How can an antibody grip a largely helical surface where charged side chains lie among hydrophobic ones? Covering nonpolar groups is generally favorable, but taking water away from a charge is costly unless a polar partner replaces it. This site on dihydroneopterin aldolase from Rhodocyclales poses both problems at once.

Target sequence: MNQIFIENIRAQAQVGIYPEELTVSQPVVLSLWLGIHGRAARSDRIEDTIDYAVLVARVRSALSKRRFGLLEHLAEHLTGLIFDEFRPLSVELSVHKPDVLPEVGRVGVMIARELEQHISTARAPRYETA

Starting antibody Fv: VH: QVQLQESGPGLVKPSETLSLTCTVSGFSVDDYSWHWVRQAPGKGLEWLGVIKYKGSTNYNTPFTSRLTISVDTSKNQFSLKLSSVTAADTAVYYCARSWYLALDHWGQGTLVTVSS VL: EIVLTQSPDFQSVTPKEKVTITCRASQSVGKSLHWYQQKPDQSPKLLIKHASRLESGIPSRFSGSGSGTDFTLTINSLEAEDAATYYCQQTYRYPQTFGQGTKLEIK

Folding the sequences together gives this model.
Amino acid sequence: MNQIFIENIRAQAQVGIYPEELTVSQPVVLSLWLGIHGRAARSDRIEDTIDYAVLVARVRSALSKRRFGLLEHLAEHLTGLIFDEFRPLSVELSVHKPDVLPEVGRVGVMIARELEQHISTARAPRYETA
Amino acid sequence: QVQLQESGPGLVKPSETLSLTCTVSGFSVDDYSWHWVRQAPGKGLEWLGVIKYKGSTNYNTPFTSRLTISVDTSKNQFSLKLSSVTAADTAVYYCARSWYLALDHWGQGTLVTVSS
Amino acid sequence: EIVLTQSPDFQSVTPKEKVTITCRASQSVGKSLHWYQQKPDQSPKLLIKHASRLESGIPSRFSGSGSGTDFTLTINSLEAEDAATYYCQQTYRYPQTFGQGTKLEIK
């Protein structure tokens, strides 16, 4: 299974459960790894792969249209949209808030979803969290 | 909560265009992918097509020349037009939302009869 | 186009029995196969997604298994309210397709 990856998508999102977060947008950084069929490498056809420019625009549009409480809920929502609209074989998604705590580089959530539900979670992170 | 409601004429003459609208409540029509599925009386389910972000569509093969699915964001609706209908197009028509590819919300369905 | 063939077309069953319905795909669909229940004069209702994931709110007597081309829906102690027509659906490739349906009746 081949993967397309898009790292460090910068976006604004309304996310958080604390009162000071309820009315503001804040920066989030997202990275995606999408499983695709090996057919794209053999066929050289755009319809056998995913248009990453359209995907990035979709992610930003989705984040601008509603408020999220938890980063986990935000991550799950985007993953569902990606499966429905782009139909990858698998999605790995990380999302974090940069510079949230002193001497901590970032705090975030990483999720992995595959249509077969038997994906190993033992993979090394594709995105450094330090 | 997501709610879907089909509306449109229940009777259409042969050779004319069948036109249906699905009104979406609870979320923006721009946030999800939306499907049409039909069921002829006493028969099984038949997938017609889907409309996705920015109006991108996929249609079932027999319908590619006759089917148009469109969205009206100002009314939070999406619609089906099926041209040149025959009696074979008599069916209950359902609108539906997908989530992780499965159709997790369905409208109540509306019967459309094609008859002279 | 991927054809889904369900078996049986019809089954008359006794309450509390175990019921198994099969769905066979004409080519591999991985785990992109979903099961729906449709009671008379009602819309379809999602039961199982991605071969084996139970939809929220569906009783645990329903289960699904399989991958590739062969899938099963199991009702593990049938109840009277389970009398319905059951459909499988693949979403692996466009066009999406449904099986022809399996009607269950209660004796």

All structures and binding effects described here come from computation rather than experiment. Residues are numbered sequentially along each chain, not by an antibody convention. Each mutant is compared with the parent sequence, meaning the best design so far.

## Mutant 1

What does heavy-chain Y32A, in CDR-H1, do to binding?

Result: The modelled interaction gets much weaker, and the mutation is dropped. The tyrosine rests against target H77 and L81, whereas the mutant cannot be placed reliably. Losing the ring's broad contact surface is a likely cause.

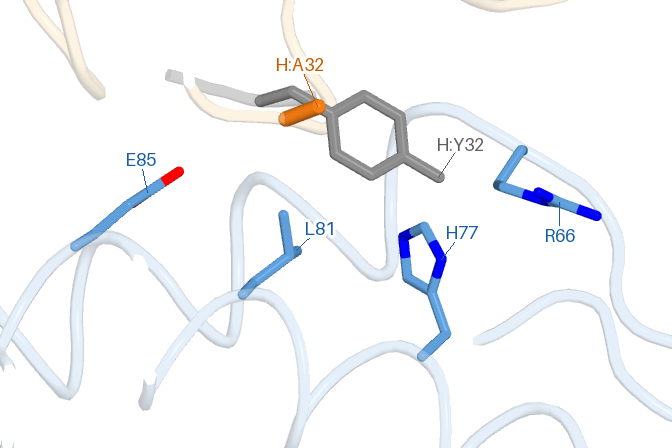
Heavy-chain Y32A, with the old side chain gray, the new one orange, and target R66, H77, L81 and E85 blue. These views use one predicted model apiece and draw its polar contacts as dashes; only those that persist from model to model count as bonds in the text.

## Mutant 2

How does heavy-chain S33T, in CDR-H1, fare?

Result: It is expected to enhance affinity and joins the parent sequence. Serine only grazes target D84 and E85, while threonine sits against both, and heavy-chain S98 gains a hydrogen bond to target D84. The added methyl group probably improves the fit while keeping a hydroxyl near the acids.

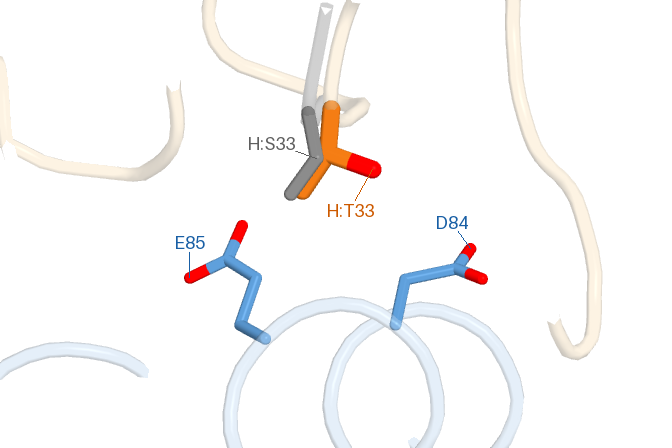
Heavy-chain S33T beside target D84 and E85.

## Mutant 3

What follows from light-chain R53K + R93E, in CDR-L2 and CDR-L3?

Result: Predicted affinity is about the same, so the parent sequence stands. Neither residue at position 53 has a steady target contact. The R93E mutation removes a positive charge near target R39 and leaves a faint contact with target R87, but relieving that apparent repulsion brings the pair no net gain.

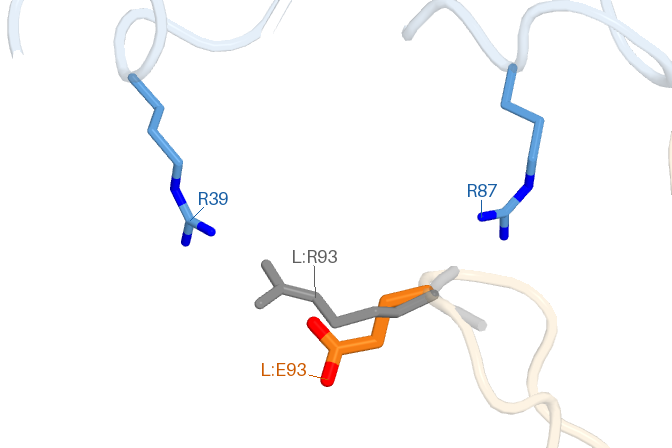
Light-chain R93E with target R39 and R87.

## Mutant 4

How does CDR-H3 respond to heavy-chain S98P + Y100K?

Result: The pair is expected to reduce affinity sharply and is rejected. In the parent sequence, S98 hydrogen-bonds to target D84, while Y100 hydrogen-bonds to target E76 and lies across target T79, G80 and F83. The mutant has no dependable binding geometry. Proline may distort the loop, and lysine lacks a flat ring, but their effects cannot be separated.

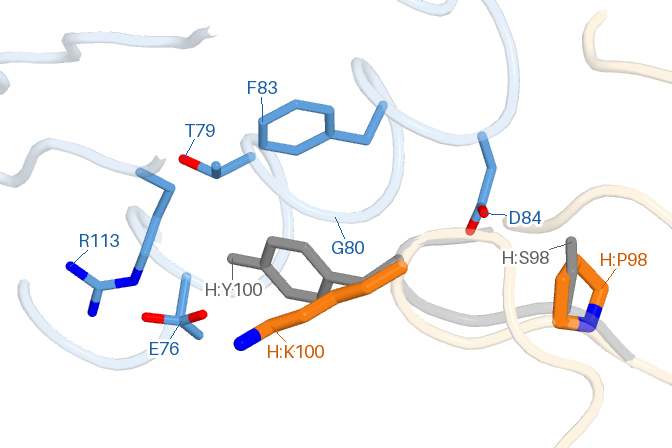
Heavy-chain S98P + Y100K laid onto the parent's pose, with target E76, T79, G80, F83 and D84.

## Mutant 5

What is the effect of light-chain K31Y, in CDR-L1?

Result: The modelled interaction gets weaker, so lysine stays. Lysine contacts target E116, and tyrosine reaches both that residue and target Q117. The wider contact may not repay the loss of a positive charge beside a glutamate.

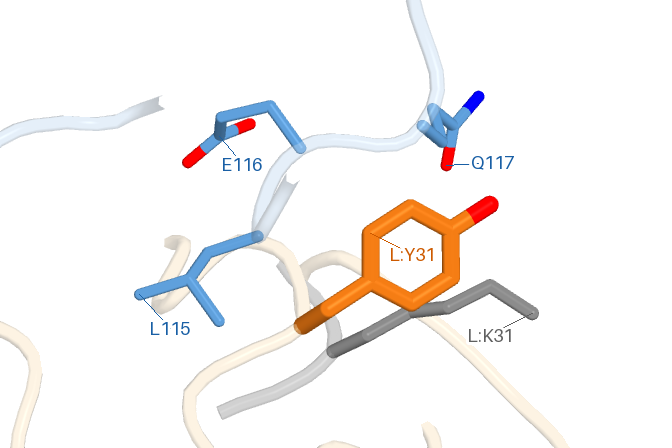
Light-chain K31Y near target L115, E116 and Q117.

## Mutant 6

What happens with heavy-chain Y32K + light-chain Y92S, in CDR-H1 and CDR-L3?

Result: Predicted affinity falls steeply, and neither mutation is kept. Beforehand, heavy-chain Y32 touches target H77 and the backbone of light-chain Y92 hydrogen-bonds to target R87; afterward, the binding geometry is uncertain. Mutant 1 makes the lost heavy-chain ring a suspect, though serine may contribute.

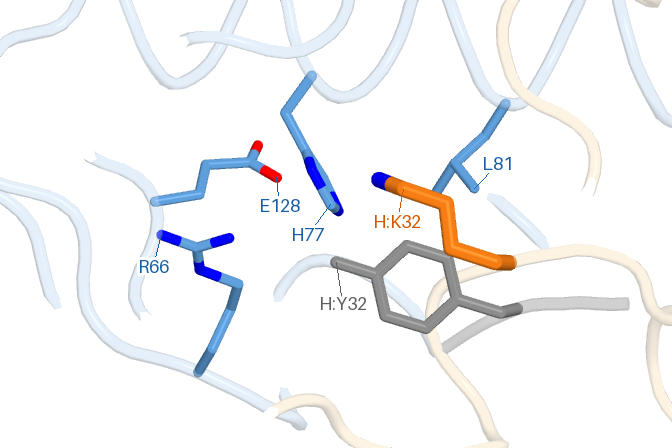
Heavy-chain Y32K with target R66, H77, L81 and E128.

## Mutant 7

How does heavy-chain T33N + light-chain R93S compare?

Result: A much weaker modelled interaction rules this pair out. It replaces the threonine lying against target D84 and E85 and the arginine near target R39, and no trustworthy complex emerges. Asparagine may fit poorly where threonine sits, but it is not tested alone.

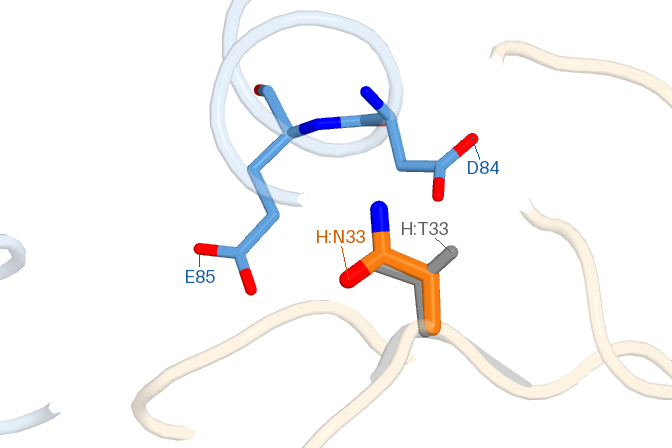
Heavy-chain T33N laid onto the parent's pose, beside target D84 and E85.

## Mutant 8

Does light-chain K49I, in the framework, alter binding?

Result: The modelled interaction is essentially unchanged, and the mutation is left behind. Neither side chain holds a target contact. Elsewhere, light-chain R53 approaches the similarly charged target R113 and heavy-chain D31 loses touch with target H77, without evident cost.

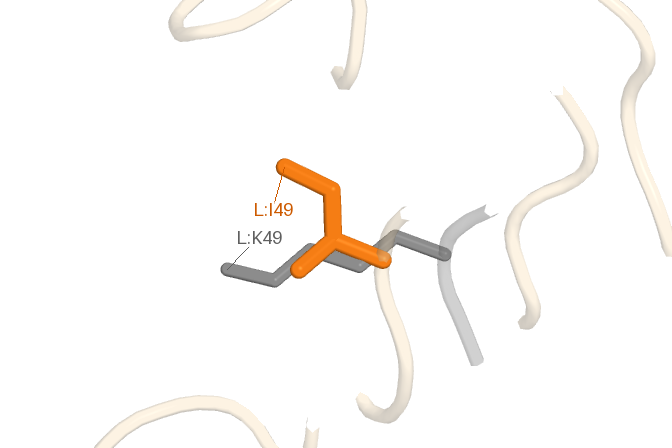
Light-chain K49I, with no target residue close enough to draw.

## Mutant 9

What comes of light-chain Y92L, in CDR-L3?

Result: Predicted affinity holds level, and tyrosine remains. Both residues hydrogen-bond to target R87 through the backbone, which may explain why the side chain matters little. Heavy-chain D31 again loses its contact with target H77.

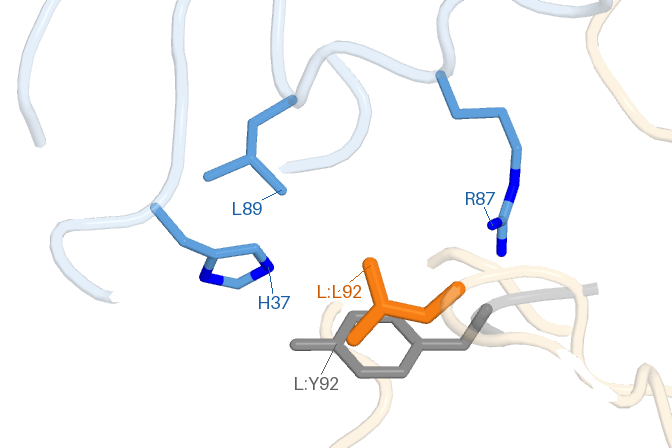
Light-chain Y92L with target H37, R87 and L89.

## Mutant 10

What do heavy-chain Y53F + light-chain S32L, in CDR-H2 and CDR-L1, do together?

Result: The modelled interaction gets stronger, and both enter the parent sequence. Phenylalanine gives up tyrosine's hydrogen bond to target S61 but still lies against target R58 and S61, adding contact with target A57 and a backbone hydrogen bond to target E85. Leucine settles against target L115, which serine only brushes.

Heavy-chain D31 trades contact with target H77 for a backbone hydrogen bond to target R58. Heavy-chain W99 reaches target L81, while it and heavy-chain Y100 lose packing against target E76. Better nonpolar contact plausibly explains the gain, though neither mutation can be credited alone.

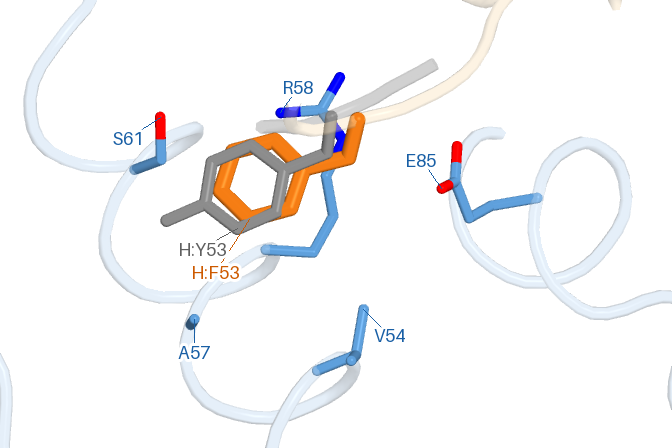
Heavy-chain Y53F among target V54, A57, R58, S61 and E85.

## Mutant 11

Where does heavy-chain W99Q + H105L, in CDR-H3, lead?

Result: It is expected to reduce affinity and is set aside. Tryptophan covers target H77, G80 and L81, whereas glutamine merely skims target D84. Position 105 has no steady contact either way, so the lost indole ring is the likelier cause, even though heavy-chain Y100 regains packing against target E76.

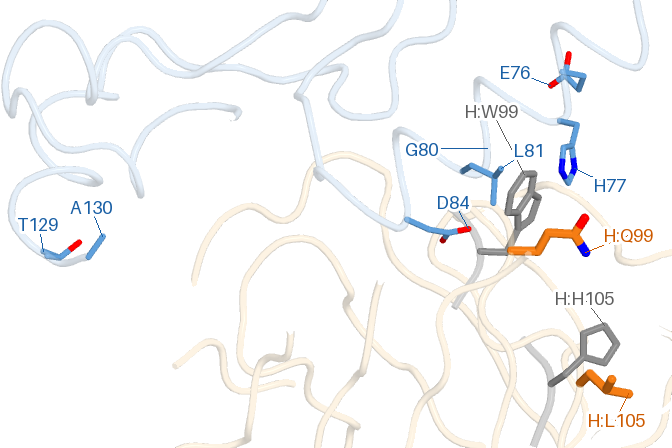
Heavy-chain W99Q + H105L with target E76, H77, G80, L81 and D84.

## Mutant 12

What is the outcome of heavy-chain D30E + Y100R, in CDR-H1 and CDR-H3?

Result: The modelled interaction gets far weaker, leaving the parent sequence in place. D30 forms a salt bridge with target K65 and a backbone hydrogen bond to target R58, while Y100 covers target T79, G80 and F83. The mutant's contacts cannot be assigned with confidence. Glutamate preserves the charge, so suspicion falls mainly on losing tyrosine.

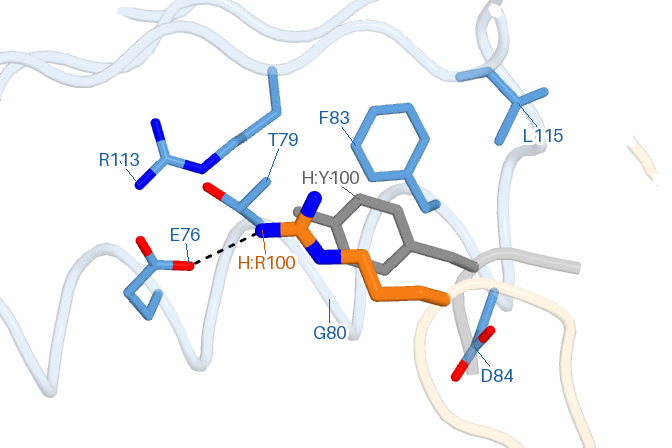
Heavy-chain Y100R with target E76, T79, G80, F83 and R113.

## Mutant 13

How does heavy-chain F27I + K52H, in CDR-H1 and CDR-H2, perform?

Result: Predicted affinity drops, and the pair is discarded. Position 27 has no steady target contact before or after, and histidine, like lysine, touches target E85. Heavy-chain F53 loses contact with target A57, while light-chain K31 gains a hydrogen bond to target Q117. A mostly neutral histidine may suit the glutamate less well, or isoleucine may reshape CDR-H1.

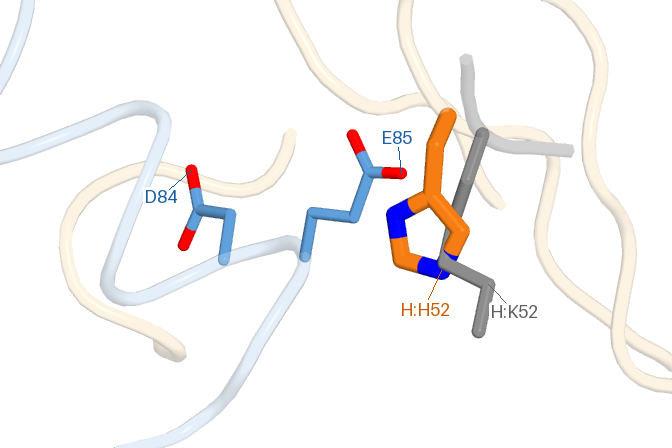
Heavy-chain K52H beside target D84 and E85.

## Mutant 14

What does heavy-chain Y100H do on its own?

Result: It is expected to reduce affinity greatly, so tyrosine is retained. Histidine keeps the contact with target G80 and the backbone hydrogen bond to target D84. It loses the contacts with target T79 and F83 and the hydrogen bond to target E76. This spot apparently needs tyrosine's reach, its hydroxyl, or both.

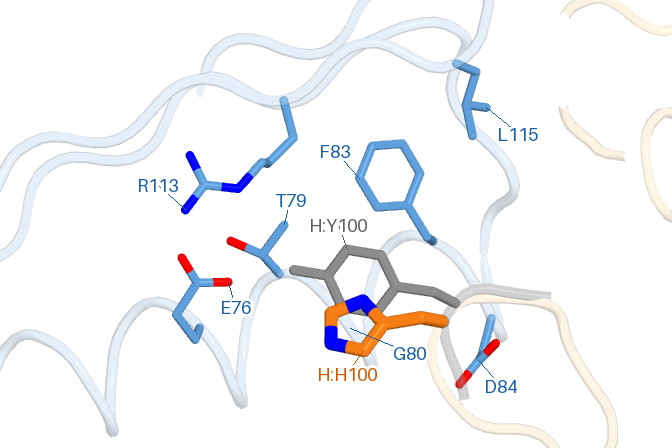
Heavy-chain Y100H with target E76, T79, G80, F83 and D84.

## Mutant 15

What changes with heavy-chain S98L + light-chain R53E, in CDR-H3 and CDR-L2?

Result: The pair is expected to enhance affinity and is carried forward. Leucine replaces serine's hydrogen bond to target D84 with close packing, and glutamate lacks arginine's glancing contact with target I119. Heavy-chain Y100 regains packing against target E76, while light-chain Y92 loses its backbone hydrogen bond to target R87. Leucine may fill space better, or the charge reversal may act at a distance; the contacts do not settle which.

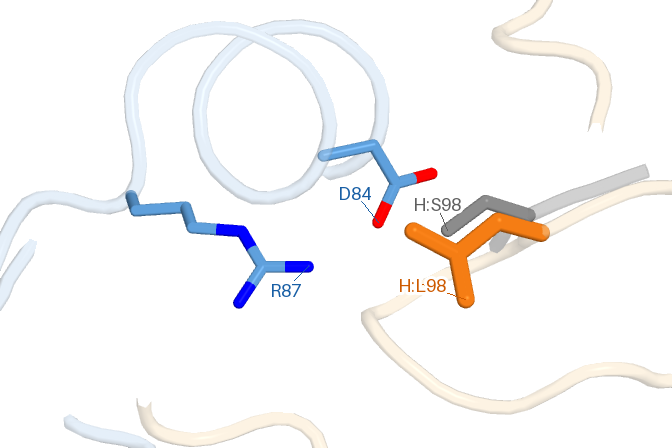
Heavy-chain S98L near target D84 and R87.

## Mutant 16

How does light-chain Y92N affect the complex?

Result: The modelled interaction is about as strong as before, and the mutation is not adopted. Tyrosine now touches and hydrogen-bonds to target E116, whereas asparagine restores the backbone hydrogen bond to target R87. The two arrangements seem to be an even trade.

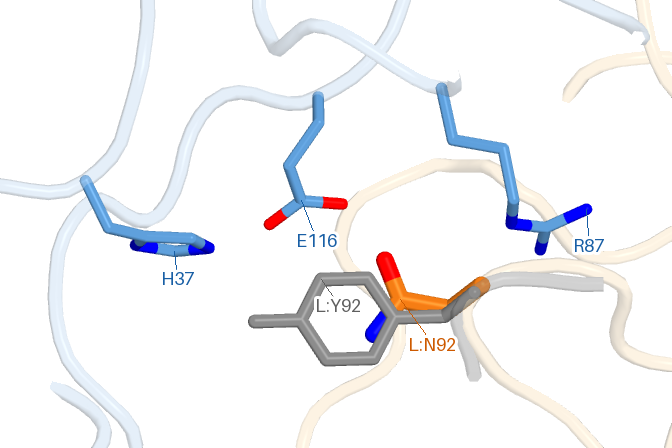
Light-chain Y92N with target H37, R87 and E116.

## Mutant 17

What results from heavy-chain Y32G + light-chain L32Y, in CDR-H1 and CDR-L1?

Result: The modelled interaction gets weaker, and neither mutation is kept. Glycine loses the contact with target H77 and only grazes target R58 and E85. The new light-chain tyrosine keeps contact with target L115 and hydrogen-bonds to the backbone of target E114. Heavy-chain D31 gains a salt bridge to target R58, but heavy-chain D30 loses its backbone hydrogen bond there, and heavy-chain Y100 loses those to the backbone of target E76 and G80. The new bonds may partly offset the missing heavy-chain ring.

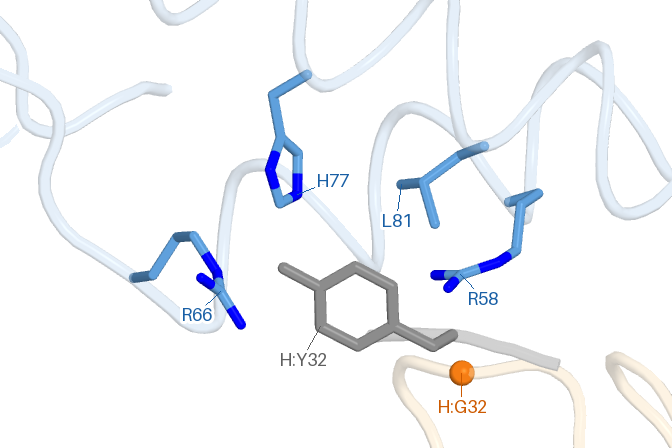
Heavy-chain Y32G with target R58, R66, H77 and L81.

## What the predictions favor

The best design carries heavy-chain S33T + Y53F + S98L and light-chain S32L + R53E. Its modelled interaction is far stronger than the starting antibody's, and its interface is predicted with moderate confidence.

Final sequence: VH: QVQLQESGPGLVKPSETLSLTCTVSGFSVDDYTWHWVRQAPGKGLEWLGVIKFKGSTNYNTPFTSRLTISVDTSKNQFSLKLSSVTAADTAVYYCARLWYLALDHWGQGTLVTVSS VL: EIVLTQSPDFQSVTPKEKVTITCRASQSVGKLLHWYQQKPDQSPKLLIKHASELESGIPSRFSGSGSGTDFTLTINSLEAEDAATYYCQQTYRYPQTFGQGTKLEIK

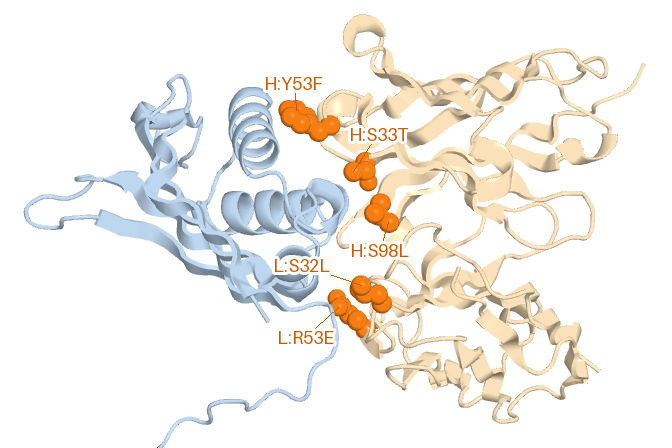
The final complex, with the target pale blue, the antibody pale orange and side chains that differ from the start as orange spheres.

The predictions favor large heavy-chain aromatics against the target helix that includes E76 through E85: Y32 on target H77, W99 over target H77, G80 and L81, and Y100 across target T79, G80 and F83 while hydrogen-bonding to target E76. Polar partners surround them. Heavy-chain D30 pairs with target K65, heavy-chain T33 and K52 meet target E85, and the backbones of heavy-chain Y100 and L101 hydrogen-bond to target D84.

Nonpolar side chains appear to suit heavy-chain positions 53 and 98 and light-chain position 32, although each arrives with a second mutation. Light-chain position 92 tolerates leucine or asparagine. The changes to avoid are replacing heavy-chain Y32, W99 or Y100 with smaller or charged residues and, more tentatively, removing the lysines beside target E85 and E116.